# Designing a minibinder against MutT

The target was the bacterial 8-oxo-dGTP pyrophosphatase MutT, of the NUDIX family.

Target sequence: MGYPVSIKGVLVRAGRVLLLRNDRGEWELPGGRIEAGETPELCLAREIWEETGCAVTVGPILDSWLYLIEQVGREVFVVTYGCHPADDVAPTLSAEHREVGFFAADQVAGLVMPEGYRRSVAHWFADPRRL

Starting binder sequence: VIELSDREYSFKDPEEVVEYIVARQIAYRAENGDPPTDDEIEDLRREIEEALRRFEAAQRRRLQ

Co-folded model of the target and the binder:
């Protein structure tokens, strides 16, 4: 039994969370699968930069769970982290995603988003270590 | 020649995942001047272990 791990991050900048829209039409946290020799924090900073061009400092672990991606039949152990901005560049969209944006906390409720990611966003908005 | 998708890694057992996540967070926080206490380490370890137990139980149900 293998344990694939994906590292995802909640970046809140100027009161807005950075999210990406995938090919399934869902909003998700930036991040991805760890690579051999990578630490979780290096993986996360690399993925956020590759996907959006935004630089971050990685903060505390927020949550972890099994994520079944039903449309592709894959299971991955997800660990989410809070993140702090390290720049203020406008995000760019990579070929992997359909849209990118920063959303205020009250806008997140209207987005189609897997529950684990939604839960992590709420955790970081409420966490005093974010500030 | 190694492709980026060929570099993705899967751990063989849950204890490797726990140590990878917990040990790295300890080092990272220490590098940033905020090393965790022994109690914080144990709390984090328990949380990750519990989530992994749920992961394993879910996988077993799907394989039945």
């Amino acid at each position: 039994m293998g344990y694939p791990v994906s590292i995802k991050g909640v970046l809140v900048r100027a009161g807005r969370v950075l999210l990406l829209r995938n090919d399934r039409g869902e909003w998700e946290l930036p991040g991805g699968r760890i690579e051999a020799g990578e630490t979780p924090e290096l993986c996360l900073a690399r993925e956020i930069w590759e996907e959006t061009g935004c630089a971050v400092t990685v903060g505390p672990i927020l949550d972890s769970w099994l994520y079944l991606i039903e449309q592709v039949g894959r299971e991955v152990f997800v660990v989410t982290y809070g993140c702090h901005p390290a720049d203020d560049v406008a995000p760019t969209l990579s070929a992997e995603h359909r849209e990118v944006g920063f959303f205020a906390a009250d806008q997140v409720a209207g987005l189609v988003m897997p529950e684990g990611y939604r839960r992590s966003v709420a955790h970081w908005f409420a966490d005093p270590r974010r500030l | 020649v190694i492709e980026l998708s060929d570099r993705e890694y899967s751990f063989k057992d849950p204890e490797e995942v726990v140590e990878y996540i917990v040990a790295r967070q300890i080092a990272y926080r220490a590098e940033n001047g905020d090393p965790p206490t022994d109690d914080e380490i144990e709390d984090l370890r328990r949380e990750i272990e519990e989530a992994l137990r749920r992961f394993e139980a879910a996988q077993r149900r799907r394989l039945q």

All structures and effects on binding were computed rather than measured.

## 1. F11Y + K12L

In the binder's N-terminal loop, Phe11 made a backbone hydrogen bond with target Tyr3 and lay against Val5 and Ile34, while Lys12 only grazed target Met1 and Tyr3. The sequence containing F11Y + K12L was predicted to bind more loosely than the starting design, which remained the running best. No reliable pose emerged. The added hydroxyl may have suited the nonpolar surroundings of Phe11 poorly.

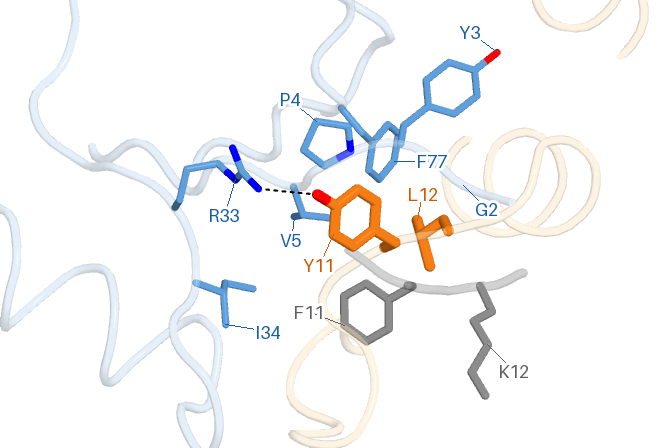
F11Y + K12L near target Tyr3, Val5 and Ile34, with old side chains in gray, new ones in orange and target residues in blue. Each close-up shows one of several predicted models, with close polar atoms joined by dashes; the discussion ignores those that don't recur across predictions.

## 2. Y9K + Q25E

Binder Tyr9 lay along target Ile34 to Ala36, its backbone hydrogen-bonded to Arg33 and Ile34. Gln25, in helix 1, rested on target Ile61. Y9K + Q25E gave a worse predicted binder and was discarded. The complex could not be modelled with confidence, but both replacements put charge beside an isoleucine of the target, a plausible cost.

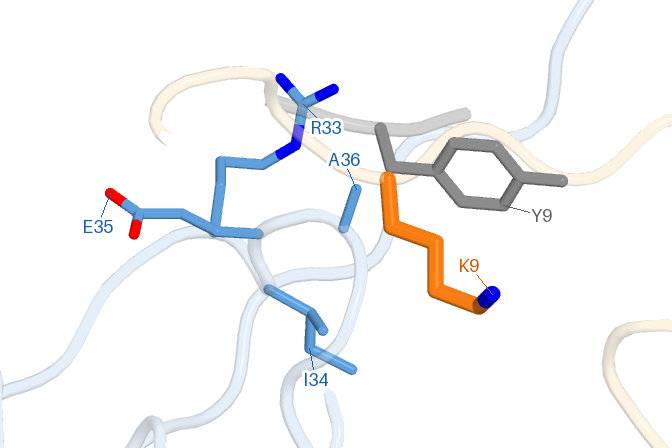
Y9K beside target Arg33, Ile34, Glu35 and Ala36.

## 3. I48L + L52V

In binder helix 2, Leu52 contacted target Phe77, and Ile48 brushed Ser64 and Phe77. Compared with the running best, I48L + L52V produced looser predicted binding and was dropped. There was no dependable pose to inspect, though the shorter valine may have failed to reach the aromatic ring.

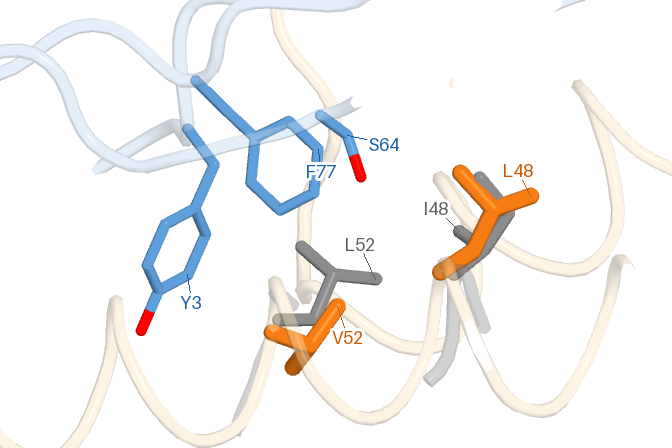
I48L + L52V near target Ser64 and Phe77.

## 4. E3V + E8D + R24S

In the binder's loop, Glu3 had no stable contact and Glu8 formed a salt bridge with target Arg33. Arg24, in helix 1, covered target Thr39 and Pro40 and paired with Glu41. Grafting E3V + E8D + R24S onto the running best greatly improved its predicted grip, and this variant became the running best.

Val3 skimmed Arg33, Asp8 kept the salt bridge, and Ser24 sat on Pro40 while hydrogen-bonding to Glu41. The small serine may have let helix 1 settle closer, since binder Gln25 now also hydrogen-bonded to the target, but no replacement was tested alone.

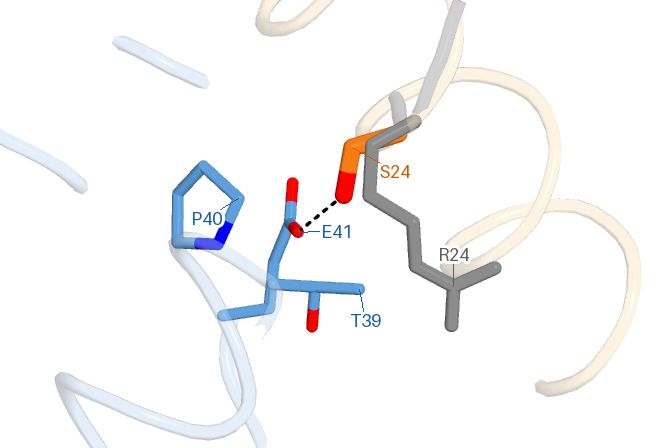
R24S beside target Thr39, Pro40 and Glu41.

## 5. Y28F + A58M + R62E

Binder Tyr28, in helix 1, touched target Glu41, Thr57 and Val58 and hydrogen-bonded to the Val58 backbone. In helix 2, Ala58 grazed target Leu66 and Glu75, and Arg62 formed a salt bridge with Glu75. The sequence containing Y28F + A58M + R62E was predicted to bind more loosely and was set aside.

Met58 reached Leu66, but Phe28 lacked the hydrogen-bonding hydroxyl and Glu62 made no lasting contact. Either lost polar interaction could explain the result.

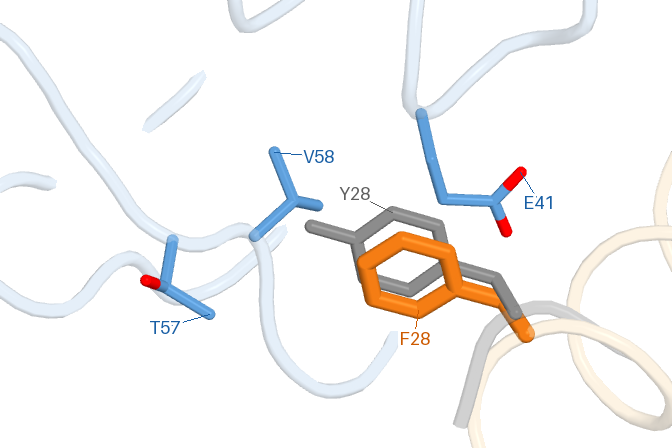
Y28F beside target Glu41, Thr57 and Val58.

## 6. V3K + V17E + I48T

Binder Val3 lightly touched target Arg33. Val17, in helix 1, contacted target Tyr3 and Phe77, and Ile48 also met Phe77. V3K + V17E + I48T gave a far worse predicted binder and was not kept. No credible pose was found. Placing a carboxylate and a hydroxyl against an aromatic patch probably carried a cost in shedding water.

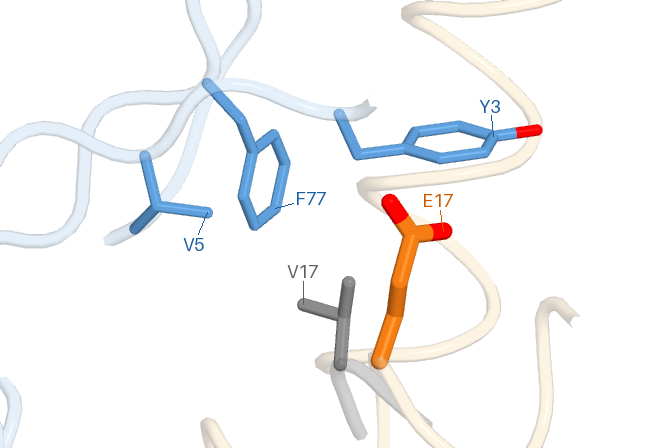
V17E near target Tyr3, Val5 and Phe77, with the variant laid onto the earlier design's pose.

## 7. D13E + P14Y + Q25Y

Binder Asp13 grazed target Tyr3, and Pro14 rested on it at the start of helix 1. Gln25 hydrogen-bonded to target Glu41 and the backbone of Gly59 and Ile61, and lay against Pro60 and Ile61. Relative to the running best, D13E + P14Y + Q25Y produced much looser predicted binding and was discarded. Without a trustworthy pose the cause was uncertain, though either bulky tyrosine could have crowded the interface.

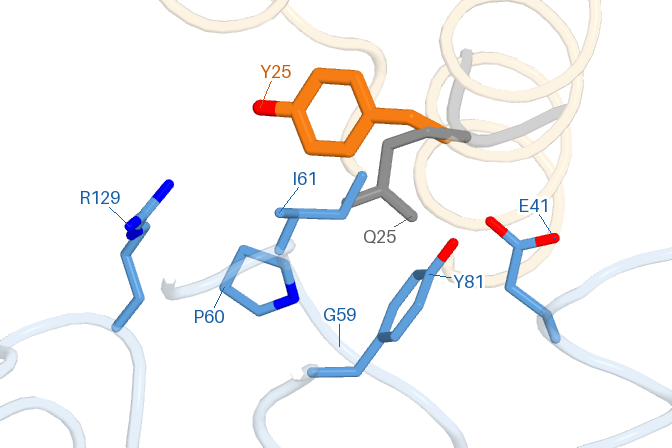
Q25Y near target Glu41, Gly59, Pro60 and Ile61, with the variant laid onto the earlier design's pose.

## 8. Y28H + E56D

Binder Tyr28 still held its hydrogen bond to the backbone of target Val58, and Glu56, in helix 2, touched and hydrogen-bonded to target Tyr3. Grafting on Y28H + E56D improved the predicted grip, making this variant the running best.

Both smaller residues preserved those bonds, which histidine, unlike phenylalanine, is equipped to make. Binder Tyr20 gained contact and a hydrogen bond with target Thr39, and binder Phe55 regained contact with target Phe77. Shorter polar side chains may together have allowed a closer fit.

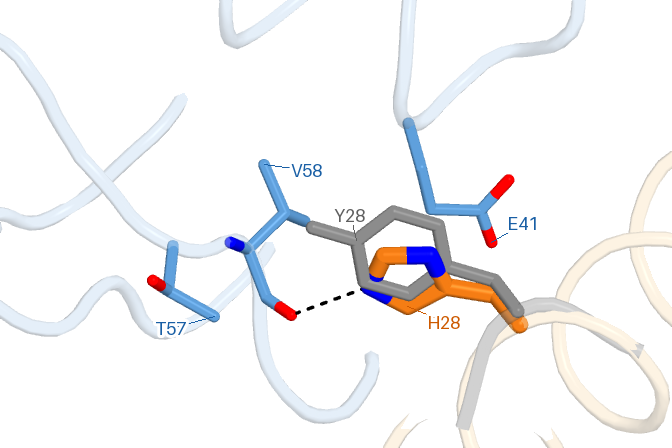
Y28H beside target Glu41, Thr57 and Val58.

## 9. K12Y + A51N

Binder Lys12 lay at the fringe of target Met1 and Tyr3, while Ala51, in helix 2, contacted target Ser64 and Phe77. The sequence containing K12Y + A51N was predicted to bind about as tightly, so the running best stood.

Tyr12 stayed peripheral, and Asn51 hydrogen-bonded to Ser64. However, the pose shifted and binder Pro14 and Val17 left target Tyr3, so the gains and losses may have cancelled.

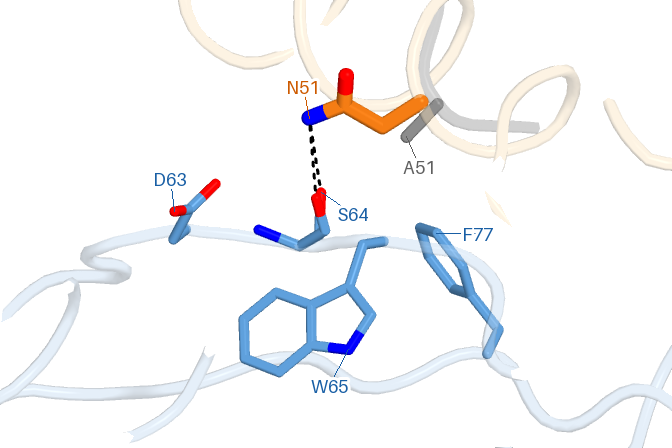
A51N near target Ser64, Trp65 and Phe77.

## 10. S10L + A58S + R62V

Binder Ser10 made glancing contact with target Gly2 to Pro4 and Arg33. Ala58 brushed target Leu66 and Glu75, and Arg62 paired with Glu75. S10L + A58S + R62V gave a worse predicted binder and was dropped.

Leu10 met target Pro4 and Ser58 hydrogen-bonded to Glu75, but Val62 had no steady partner. As with R62E, the missing salt bridge was a likely contributor.

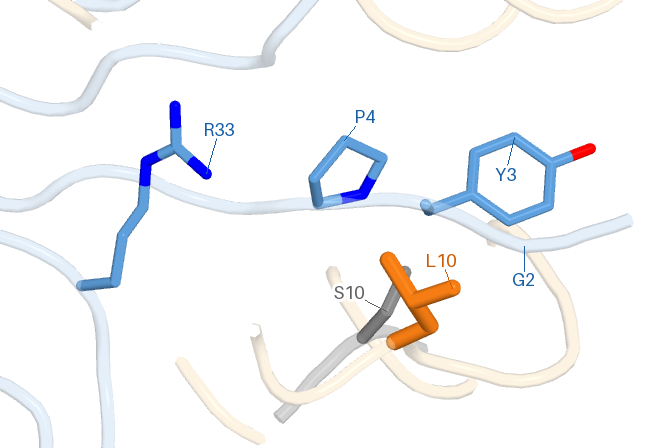
S10L near target Gly2, Tyr3, Pro4 and Arg33.

## 11. Q25M + L44Q + I48F

Binder Gln25 hydrogen-bonded to target Glu41, Gly59 and Ile61. In helix 2, Leu44 touched target Ile61 and Ile48 touched Phe77. Compared with the running best, Q25M + L44Q + I48F produced roughly equivalent predicted binding and was not adopted.

Met25 and Gln44 both contacted Ile61, and Phe48 spread across target Ile61, Ser64, Phe77 and Val79. This broader nonpolar contact may have offset the hydrogen bonds lost with Gln25.

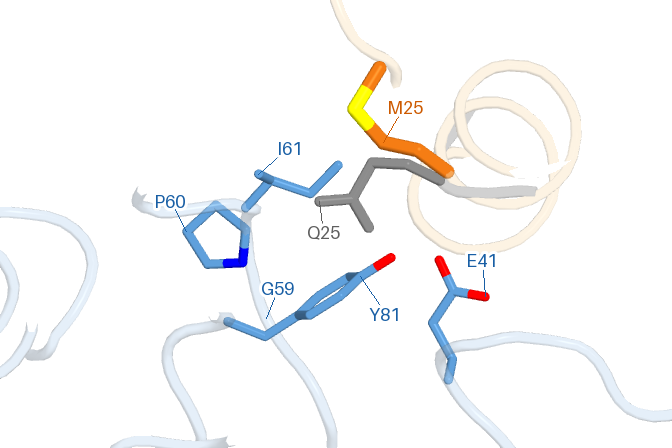
Q25M beside target Glu41, Gly59, Pro60 and Ile61.

## 12. Y9L + A51V + F55M

Binder Tyr9 by now retained only its backbone bond to target Ile34. Ala51 contacted target Ser64 and Phe77, and Phe55, in helix 2, lay among target Tyr3, Leu66 and Glu75 to Phe77. Grafting on Y9L + A51V + F55M improved the predicted grip, and the variant became the running best.

Leu9 kept the backbone bond and nestled against Ile34. Val51 met target Trp65, Leu66 and Phe77, while Met55 added Pro4 to the contacts of the old ring. Flexible methionine and the slightly larger valine probably fitted this largely nonpolar surface better, although the separate contributions were unresolved.

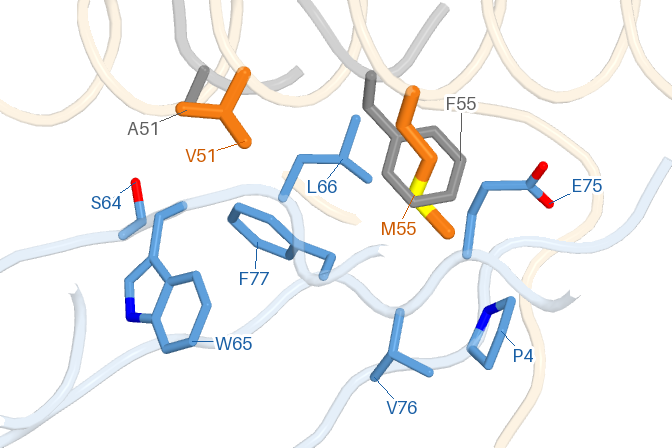
F55M + A51V near target Pro4, Trp65, Leu66 and Phe77.

## 13. S10D + F11V + Q25N

Binder Ser10 now had no stable contact. Phe11 touched target Val5 and bonded to the Tyr3 backbone, and Gln25 kept its bonds to target Glu41, Gly59 and Ile61. The sequence containing S10D + F11V + Q25N was predicted to bind far more loosely and was discarded.

Asn25 preserved the hydrogen bonds, and Asp10 merely brushed target Met1. Val11 touched Tyr3 but lost the backbone bond and the Val5 contact, while binder Leu9 detached from target Ile34. Disruption of the loop therefore seemed the likeliest cause.

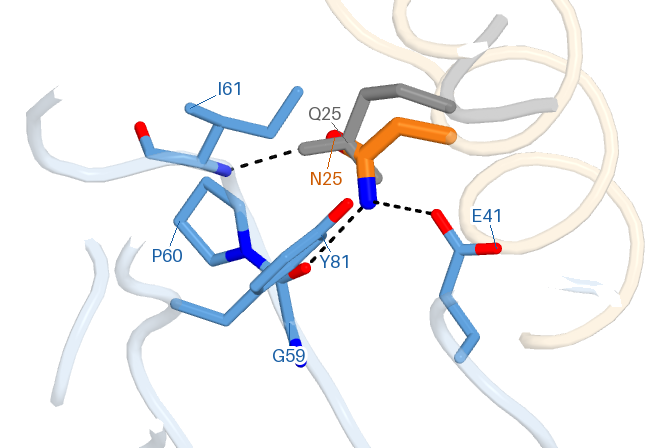
Q25N beside target Glu41, Gly59, Pro60 and Ile61.

## 14. V17L + A58R

Binder Val17 contacted target Tyr3, Val5 and Phe77, and Ala58 rested on target Glu75. V17L + A58R gave essentially no change in predicted binding, leaving the running best in place.

Leu17 kept the same partners, and Arg58 formed a salt bridge with Glu75. That bridge may have added little because binder Arg62 already paired with the same carboxylate.

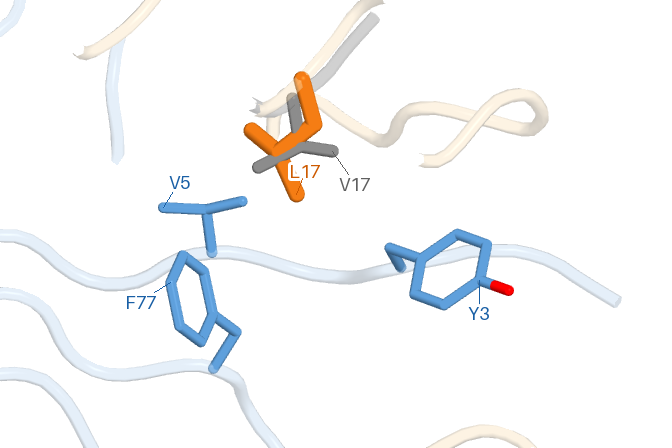
V17L near target Tyr3, Val5 and Phe77.

## 15. I48Y + L52I + L63E

Binder Ile48 and Leu52 both contacted target Phe77, while Leu63, near the C-terminus, grazed target Met1. Relative to the running best, I48Y + L52I + L63E produced much looser predicted binding and was not kept.

Tyr48 lay against target Ile61 and hydrogen-bonded to Ser64, but no longer met Phe77. Neither Ile52 nor Glu63 held a contact. Uncovering Phe77 was probably costly, and this result, like that with L52V, suggested that β-branched residues suited position 52 poorly.

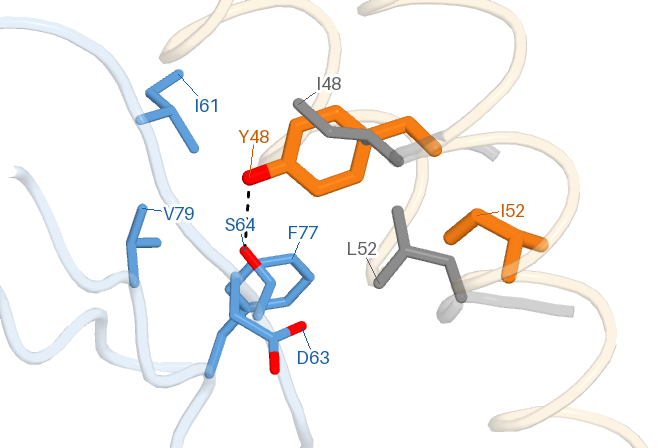
I48Y + L52I near target Ile61, Ser64 and Phe77, with the old binder laid onto the new pose.

## 16. Q25A + E40Q + L44F

Binder Gln25 bonded to target Glu41, Gly59 and Ile61. In helix 2, Glu40 formed a salt bridge with target Arg129, and Leu44 touched Ile61. Grafting on Q25A + E40Q + L44F left the predicted grip about unchanged, and the running best was retained.

The hydrogen bonds and the salt bridge disappeared. In their place, Ala25 and Phe44 contacted target Leu131, Phe44 also covered Ile61 and Ser64, and binder Glu47 paired with target Arg130. These new contacts with the target's C-terminus may have compensated.

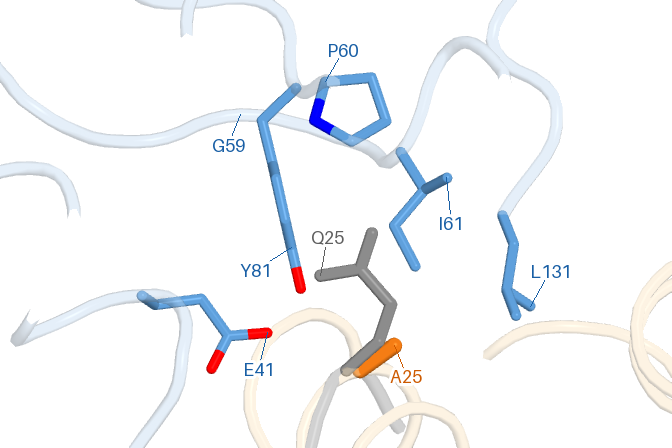
Q25A near target Glu41, Pro60, Ile61 and Leu131.

## The resulting design

The best design overall was variant 12, carrying E3V + E8D + Y9L + R24S + Y28H + A51V + F55M + E56D. It had a confidently modelled interface and was predicted to bind far better than the starting design.

Final binder sequence: VIVLSDRDLSFKDPEEVVEYIVASQIAHRAENGDPPTDDEIEDLRREIEEVLRRMDAAQRRRLQ

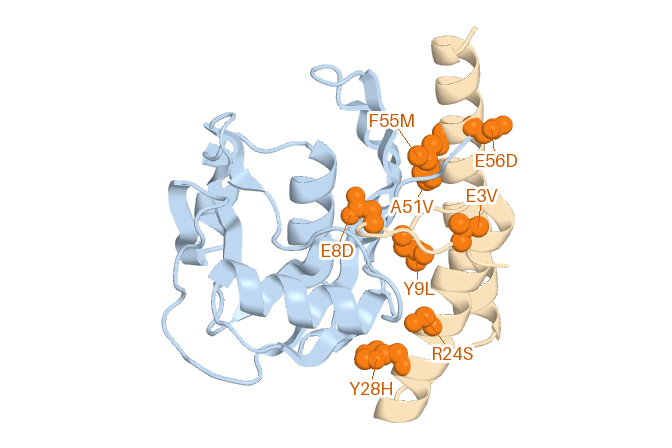
The final complex, with the target in pale blue, the binder in pale orange and side chains that differ from the start as orange spheres.

## What the predictions favored

Because replacements were always combined, preferences at single positions remained inferences. The predictions favored nonpolar cover for target Tyr3, Val5, Leu66 and Phe77, supplied by binder Pro14, valine or leucine at 17, isoleucine or phenylalanine at 48, Val51, Leu52 and Met55. In the binder's loop, they favored Leu9 and Phe11, whose backbones bonded to target Ile34 and Tyr3.

Around these nonpolar contacts, they favored compact polar residues on the binder: Asp8 by target Arg33, Ser24 at Glu41, His28 at the Val58 backbone and Asp56 at Tyr3. Binder Arg62 was best left paired with target Glu75. Binder Gln25 was well connected, but could give way to methionine or alanine when nearby nonpolar contact grew.

The binder changes to avoid were those that accompanied weaker predicted binding: charge at 9, 17 or 25, tyrosine at 14, 25 or 48, threonine at 48, β-branching at 52, and loss of Phe11, Arg62 or the hydrogen-bond donor at 28.